# Shaping a minibinder against an M15C peptidase domain

Our target is a Peptidase M15C domain-containing protein from Actinomycetota, possibly just one domain of it: MTTLMLAIFAAVSLQAPPFSHSVSRVTAAQLPYSWHRGCPVSPARLRRVRLTYWGFDGRAHTGALVANEDTVSDLVDVFSRLYAVRFPIRRLRPIDAYGGEDERSLEADNTAAFNCRYVIGPGPRRWSAHAYGSAIDVNPVENPYLESGRVHPRAGRAYLDRGRVRPGMAVRGGLLVRTFAAVGWQWGGRWTGSPDYQHFSATGG

We start from this 77-residue minibinder: MSVAGYEALLRFLGALYNFTQSITEAIEESDSLSEEEKEALEEKLEKIHAAIAKAIFEVFDELEEEKRRERRRRRGR

Structure prediction before any mutation:
């Protein structure tokens, strides 16, 4: 019987370190792939946030994200609550760790926020909410996005049945979605036609 | 209840939240359940999962209120 053992293991996890975070400024040189001249916000408006998160391996980890100074308190609140309930995050690294390449970050199941890029898809070119430092993609494999009939990342094909709830998933009424809603952020999984289950933004975009 | 008590309760409820997901996997792997039975059970588990998430947020609200009460007691002394 693994059920009781899992509950006991979770109680023993009370010994994990407490949530901690730190916030620092960033320079353009520290954002070599994710920022360039012409982006809608300058590095002076961005912050590097280091914080504790719970991993899928059942251990505490320290990760980092880059975000708009205006969103830092919201994101710290979100990650503090996720850690308090042991919601698993696979990886939390700035997109520059992946050369600024969104697809590499998605394929690694990396949670990432700032990246100076345009919205993916048809229509007029416009800056993504990620380019303003006002959006985050969480556990992209467990929370894929669909675009032109394709699943991104490809490994996310295993997670298309959203009623079959598994660790790390963003689902309606679920813990991740409620946690972002508590700070007033919008979930891309509500988008009709092309849901983006990983995507949360302060602006709705 | 104390701040530490609420934090322990949150860890327990979080474990329960994650546990309901392992039940979903066991249902999917069953050889004795029909596909219709699997879907029906998973629908009920989805509602249970959502109810646990709701309870977690009620506890978050209570924890924040207790933190405010502790701060007020310290300032009032």
């Amino acid at each position: 019987m693994t059920t009781l053992m899992l509950a006991i293991f979770a109680a023993v996890s009370l010994q994990a370190p407490p949530f901690s975070h730190s916030v620092s400024r960033v320079t353009a040189a520290q954002l070599p792939y994710s920022w360039h001249r012409g982006c809608p916000v300058s590095p002076a408006r961005l912050r590097r946030v280091r914080l504790t998160y719970w991993g899928f391996d059942g251990r505490a980890h320290t990760g980092a994200l880059v975000a708009n100074e205006d969103t830092v308190s919201d994101l710290v609140d979100v990650f503090s609550r996720l850690y308090a309930v042991r919601f698993p995050i696979r990886r939390l690294r700035p997109i520059d760790a992946y050369g600024g390449e969104d697809e590499r970050s998605l394929e690694a199941d990396n949670t990432a926020a700032f990246n100076c890029r345009y919205v993916i898809g048809p229509g007029p070119r416009r800056w993504s909410a990620h380019a303003y430092g006002s959006a985050i993609d969480v556990n992209p494999v467990e929370n894929p996005y669909l675009e032109s009939g394709r699943v991104h990342p490809r490994a996310g094909r295993a997670y298309l049945d959203r009623g079959r709830v598994r660790p790390g998933m963003a689902v309606r009424g679920g813990l991740l979605v409620r946690t972002f809603a508590a700070v007033g952020w919008q979930w891309g999984g509500r988008w009709t036609g092309s849901p983006d289950y990983q995507h949360f933004s302060a602006t709705g975009g | 209840m104390s701040v530490a008590g609420y934090e322990a309760l949150l860890r327990f409820l979080g474990a329960l939240y994650n546990f309901t997901q392992s039940i979903t996997e066991a249902i999917e792997e069953s050889d004795s359940l029909s596909e219709e039975e699997k879907e029906a059970l998973e629908e009920k588990l989805e509602k249970i999962h959502a109810a646990i998430a709701k309870a977690i947020f009620e506890v978050f609200d209570e924890l924040e209120e207790e933190k405010r009460r502790e701060r007020r007691r310290r300032r009032g002394r």

The site has two parts. The target's Ala84, Val85 and Leu175 form a hydrophobic patch bordered by Arg81 and Arg178, and a nearby loop presents Arg164, Val165, Arg166 and Pro167. Two binder helices lie across both. Every residue we meet numbered 80 or above is the target's.

All structures and binding effects here come from computed models of the interface, with nothing measured. Each round makes two substitutions in the best design so far, which we call the reference.

## Round 1

Leu10 to Lys with Ala53 to Glu is predicted to be strongly deleterious. In the reference, Leu10 rests on the target's Val85 and Ala53 on Gly174; the variant cannot be placed reliably. Charges probably suit these uncharged contacts poorly, though either substitution could be responsible.

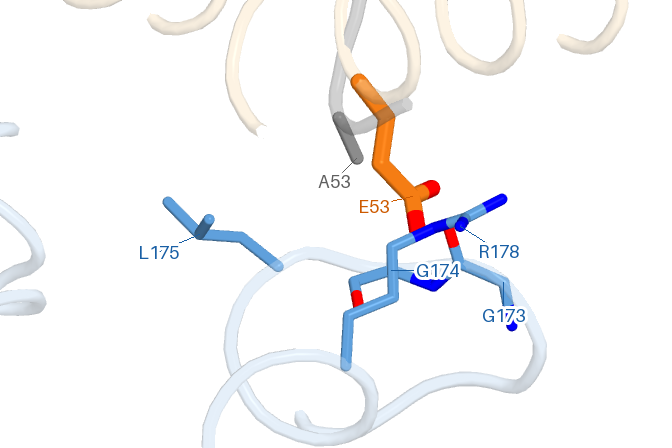
Ala53 to Glu, overlaid on the reference pose near Gly174 and Leu175, with the old side chain gray, the new one orange and target residues blue. The close-ups each come from a single predicted structure, whose polar contacts are dashed; the text goes by what most predictions agree on, which may be fewer bonds.

## Round 2

With Glu25 to Ala and Glu46 to Asp, the modelled interface deteriorates sharply. Glu25 forms salt bridges with the target's Arg164 and Arg166, and Glu46 grazes Gly163. Neither replacement holds a contact, and the binder shifts, perhaps because it loses attraction to the basic loop.

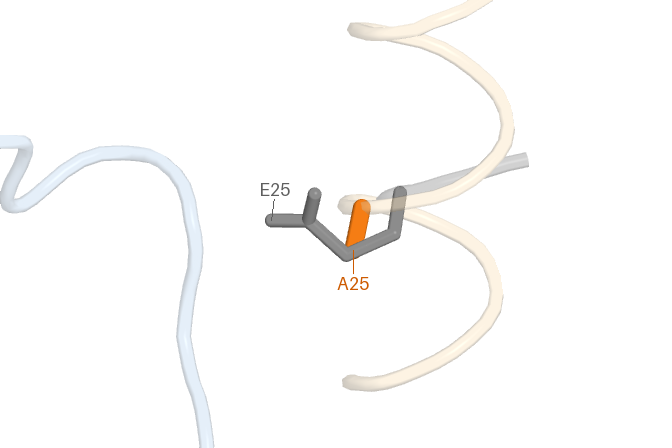
Glu25 to Ala, with the old binder overlaid on the new pose and no target residue close enough to draw.

## Round 3

Glu7 to Tyr with Gln21 to Thr gives a better predicted binder, our new reference. Glu7 has no stable partner, whereas tyrosine reaches the target's Ala84, plausibly extending the hydrophobic contact. Threonine keeps glutamine's contacts with Val165, Arg166 and Pro167. The binder's Glu42 also gains a salt bridge to Arg164, so several changes may contribute.

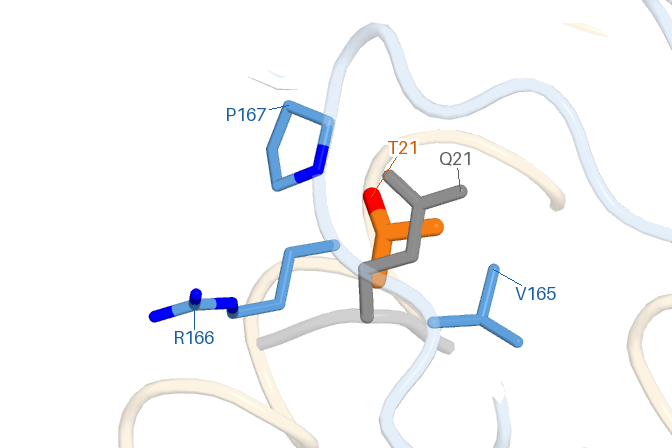
Gln21 to Thr beside the target's Val165, Arg166 and Pro167.

## Round 4

Next come Glu25 to Trp and Glu28 to Asp, and we expect a weaker binder. Tryptophan lies against the target's Arg166, which Glu25 only brushes in this reference. Aspartate preserves Glu28's salt bridge to Arg164. These contacts do not explain the loss.

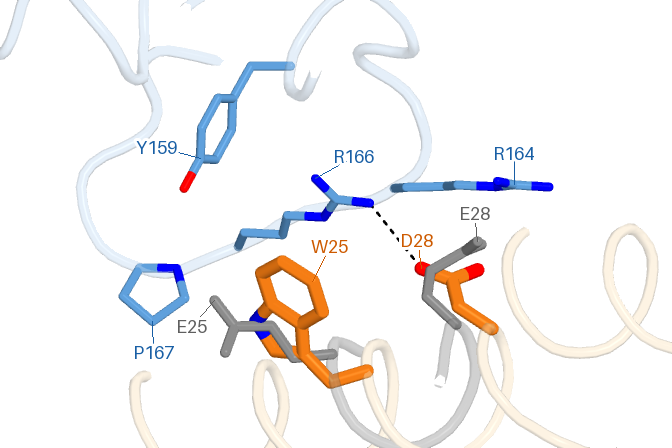
Glu25 to Trp and Glu28 to Asp near the target's Arg164 and Arg166.

## Round 5

Ile56 to Met and Phe60 to Trp make a far poorer predicted binder. Methionine keeps isoleucine's partners, Val85 and Leu175, but tryptophan meets those same two, where Phe60 spans Arg81, Ala84 and Val85. The binder sits differently, suggesting that the reshaped side chains do not fit the original arrangement.

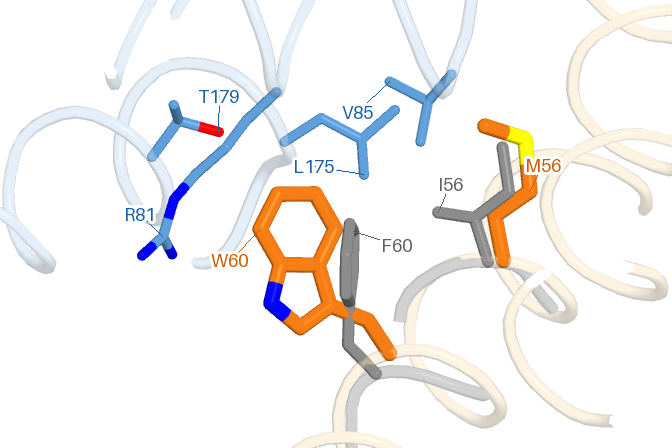
Ile56 to Met and Phe60 to Trp near the target's Val85 and Leu175, with the old binder overlaid on the new pose.

## Round 6

Glu42 to His with Ile56 to Gln is predicted to be severely deleterious. Glu42 pairs with the target's Arg164, and Ile56 covers Val85 and Leu175; after the change, no convincing binding arrangement emerges. A polar amide on the hydrophobic patch is one likely cost, and removing the acid is another.

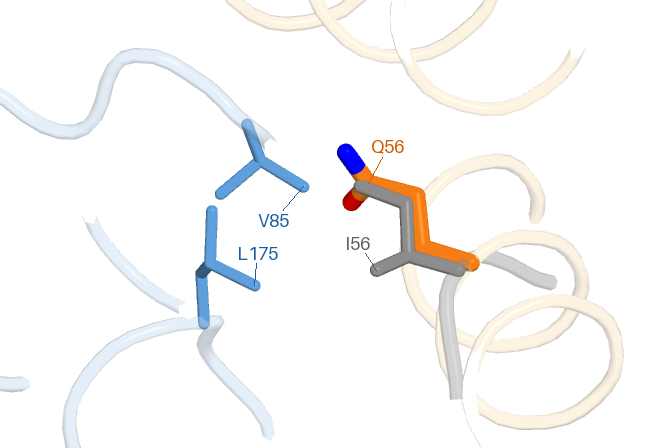
Ile56 to Gln, overlaid on the reference pose beside the target's Val85 and Leu175.

## Round 7

After Tyr7 to Asp and Ala53 to Gly, the modelled interface deteriorates greatly. Aspartate gives up tyrosine's contact with the target's Ala84. Glycine loses alanine's contact with Gly174 and only skims Arg178. Both remove nonpolar surface, and glycine may also loosen the helix.

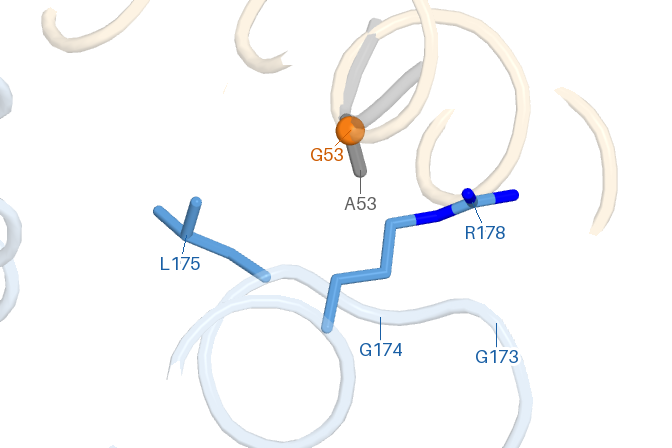
Ala53 to Gly near the target's Gly174 and Arg178.

## Round 8

Now take Phe57 to Glu and Phe60 to Glu: the expected result is a much weaker binder. Together the rings cover the target's Arg81, Ala84, Val85, Leu175, Arg178 and Thr179, while the acidic variant finds no dependable placement. Nearby arginines apparently cannot compensate for lost hydrophobic packing.

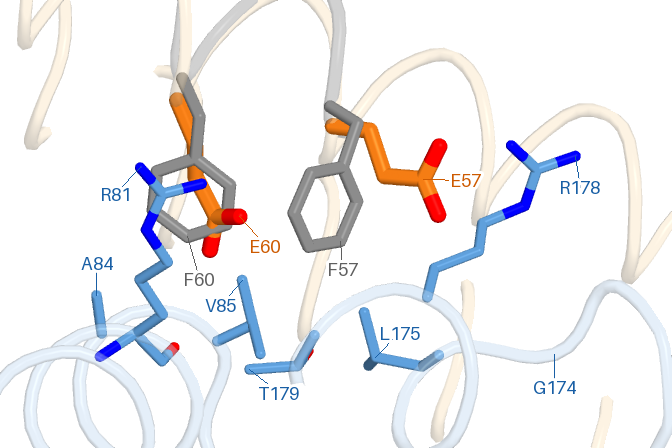
Phe57 to Glu and Phe60 to Glu, overlaid on the reference pose near the target's Arg81, Val85, Leu175 and Arg178.

## Round 9

Ser30 to Asn with Phe57 to Met is predicted to be beneficial, and we carry both forward. Position 30, in a binder loop, has no lasting target contact either way. Methionine keeps Arg178 and Thr179 but gives up Arg81 and Leu175, and the binder's Thr21 loses Val165. A flexible chain may fit more comfortably, but the contacts alone do not explain the gain.

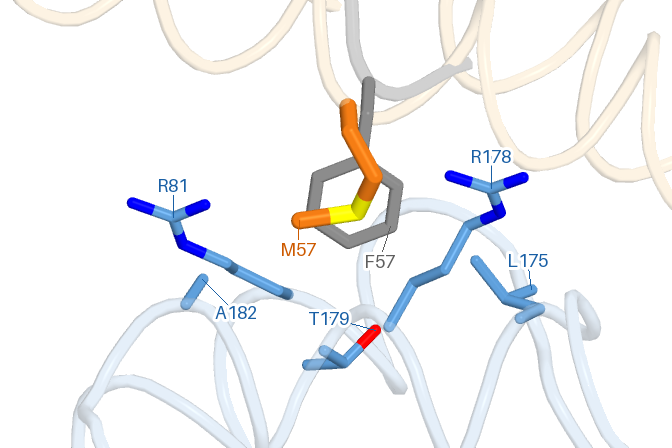
Phe57 to Met among the target's Arg81, Leu175, Arg178 and Thr179.

## Round 10

Glu28 to Asp and Ala53 to Arg yield a much poorer predicted binder. Position 28 loses the target's Arg164, and position 53 leaves Gly174 and Leu175 for Val165 as the binder adopts another pose. Arginine is probably too large for alanine's space.

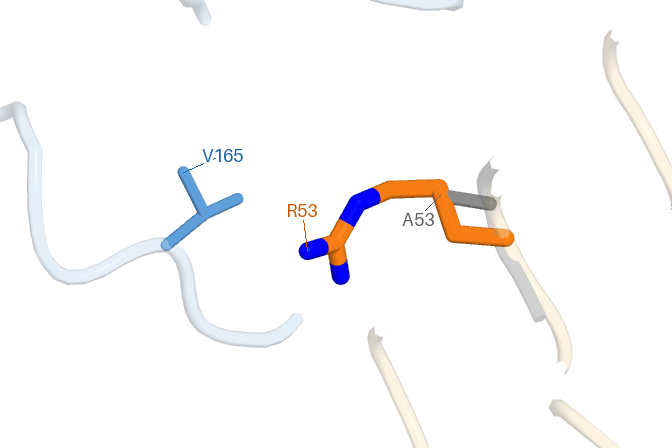
Ala53 to Arg near the target's Val165, with the old binder overlaid on the new pose.

## Round 11

For Glu46 to Arg with Ala53 to Thr, the prediction is neutral, so the reference stays. Arginine retains the contact with the target's Val165 and adds a hydrogen bond to Gly163's backbone. Threonine keeps Leu175 but loses Gly174, and the binder's Tyr17 loses its hydrogen bond to Leu175. Gains and losses may cancel.

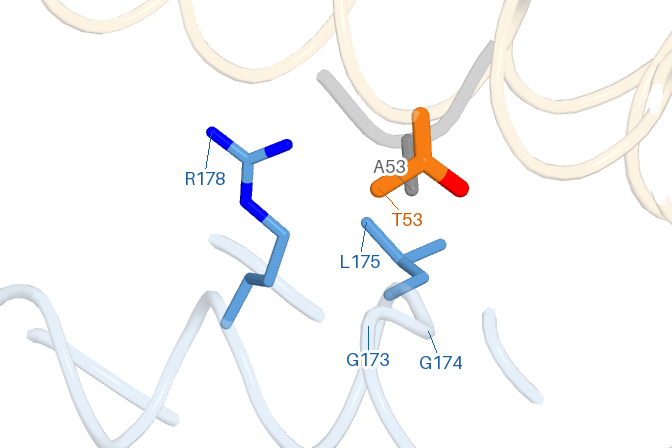
Ala53 to Thr beside the target's Gly174 and Leu175.

## Round 12

Ala53 to Val with Met57 to Leu is expected to give a weaker binder. Valine adds the target's Arg178 to alanine's contacts, while leucine keeps Arg178 but loses Thr179. The binder's Glu25 gains a salt bridge to Arg164 as well, so the branched side chains may fit poorly despite these new contacts.

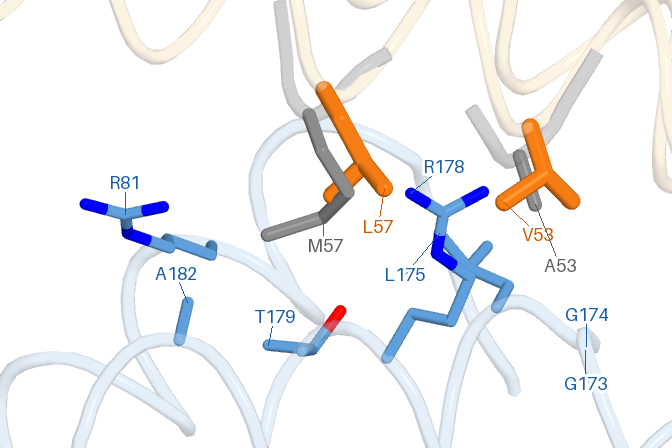
Ala53 to Val and Met57 to Leu near the target's Leu175, Arg178 and Thr179.

## Round 13

With Glu42 to Tyr and His49 to Arg, the modelled interface improves, and this becomes the reference. Tyrosine still lies against the target's Arg164 but removes a negative charge near Asp161, which may relieve repulsion. Arginine, like histidine, contacts Val165. Elsewhere, the binder's Glu35 gains a salt bridge to Arg164 and Thr21 regains Val165. We cannot credit either substitution alone.

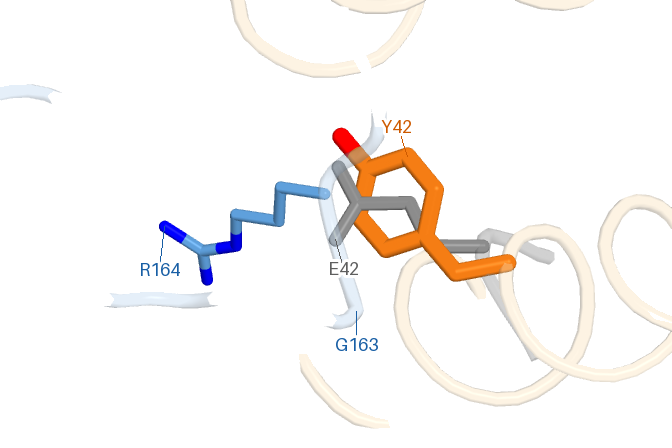
Glu42 to Tyr beside the target's Gly163 and Arg164.

## Round 14

Glu35 to Pro and Arg49 to Tyr leave predicted binding about the same, and we keep neither. Proline forfeits the salt bridge to the target's Arg164, while tyrosine keeps Val165 and adds Val171 and Gly174. Broader packing may offset the lost charge pair, although contacts along the binder's first helix also rearrange.

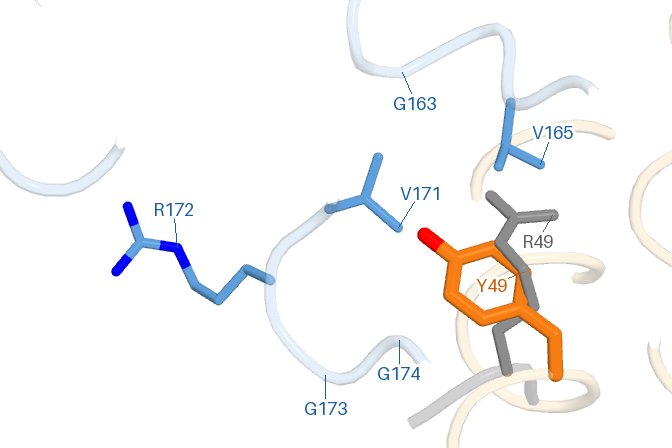
Arg49 to Tyr near the target's Val165, Val171 and Gly174.

## Round 15

Tyr42 to Asn with Phe60 to Val is predicted to be highly deleterious. Tyr42 leans on the target's Arg164, and Phe60 on Arg81, Ala84 and Val85. Without those rings the binder's placement is uncertain, perhaps because the smaller side chains cannot reach their partners.

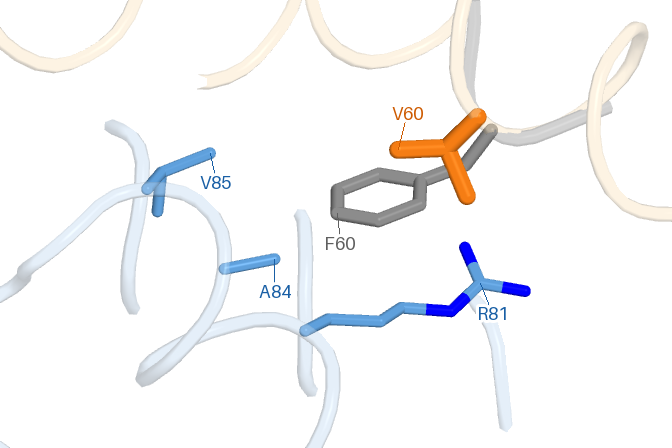
Phe60 to Val, overlaid on the reference pose near the target's Arg81, Ala84 and Val85.

## Round 16

From Leu10 to Tyr and Tyr42 to Phe, we get a far poorer predicted binder. Leu10 contacts the target's Val85 and Tyr42 its Arg164, but the variant has no trustworthy pose to compare. Crowding at position 10 is plausible, though losing the hydroxyl at 42 could also matter.

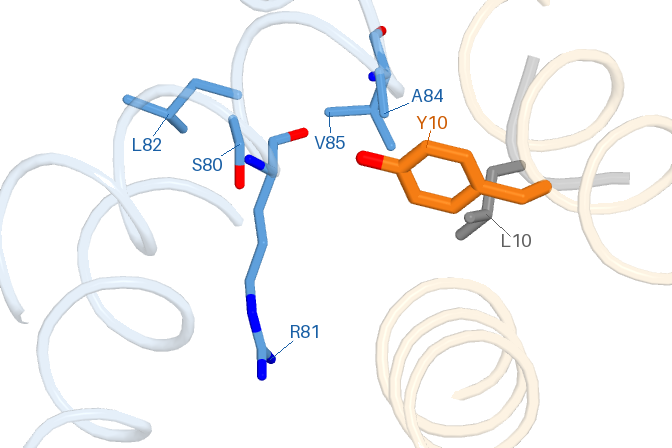
Leu10 to Tyr, overlaid on the reference pose near the target's Arg81, Ala84 and Val85.

## What this target wants

The best design comes from round 13 and is a far better predicted binder than the start. It carries Glu7 to Tyr, Gln21 to Thr, Ser30 to Asn, Glu42 to Tyr, His49 to Arg and Phe57 to Met.

Here is its sequence: MSVAGYYALLRFLGALYNFTTSITEAIEENDSLSEEEKEALYEKLEKIRAAIAKAIMEVFDELEEEKRRERRRRRGR

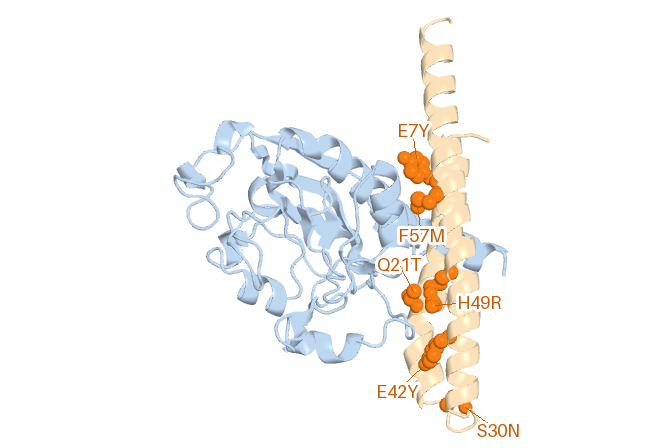
The final complex, with the target pale blue, the binder pale orange and side chains that differ from the start as orange spheres.

Over the target's Ala84, Val85 and Leu175, the predictions favor well-fitted hydrophobic side chains: the binder's Leu10, Ile56 and Phe60, flanked by Tyr7, with Met57 against Arg178 and Thr179. They favor a small residue at 53, with alanine retained and threonine tolerated in one pairing. Tyr17 and Asn18 hydrogen-bond to the target's backbone, though neither is varied.

At the basic loop, they favor surrounding the target's Arg164 with acids at binder positions 28, 35 and 39 and an uncharged Tyr42, while Thr21 and Arg49 cover Val165.

Because substitutions come in pairs, each single-position preference is an inference. Still, the predictions argue against putting charged or polar groups on the hydrophobic patch, resizing Phe60, placing glycine or a long charged residue at 53, and stripping away the loop's acidic partners without replacing their contacts.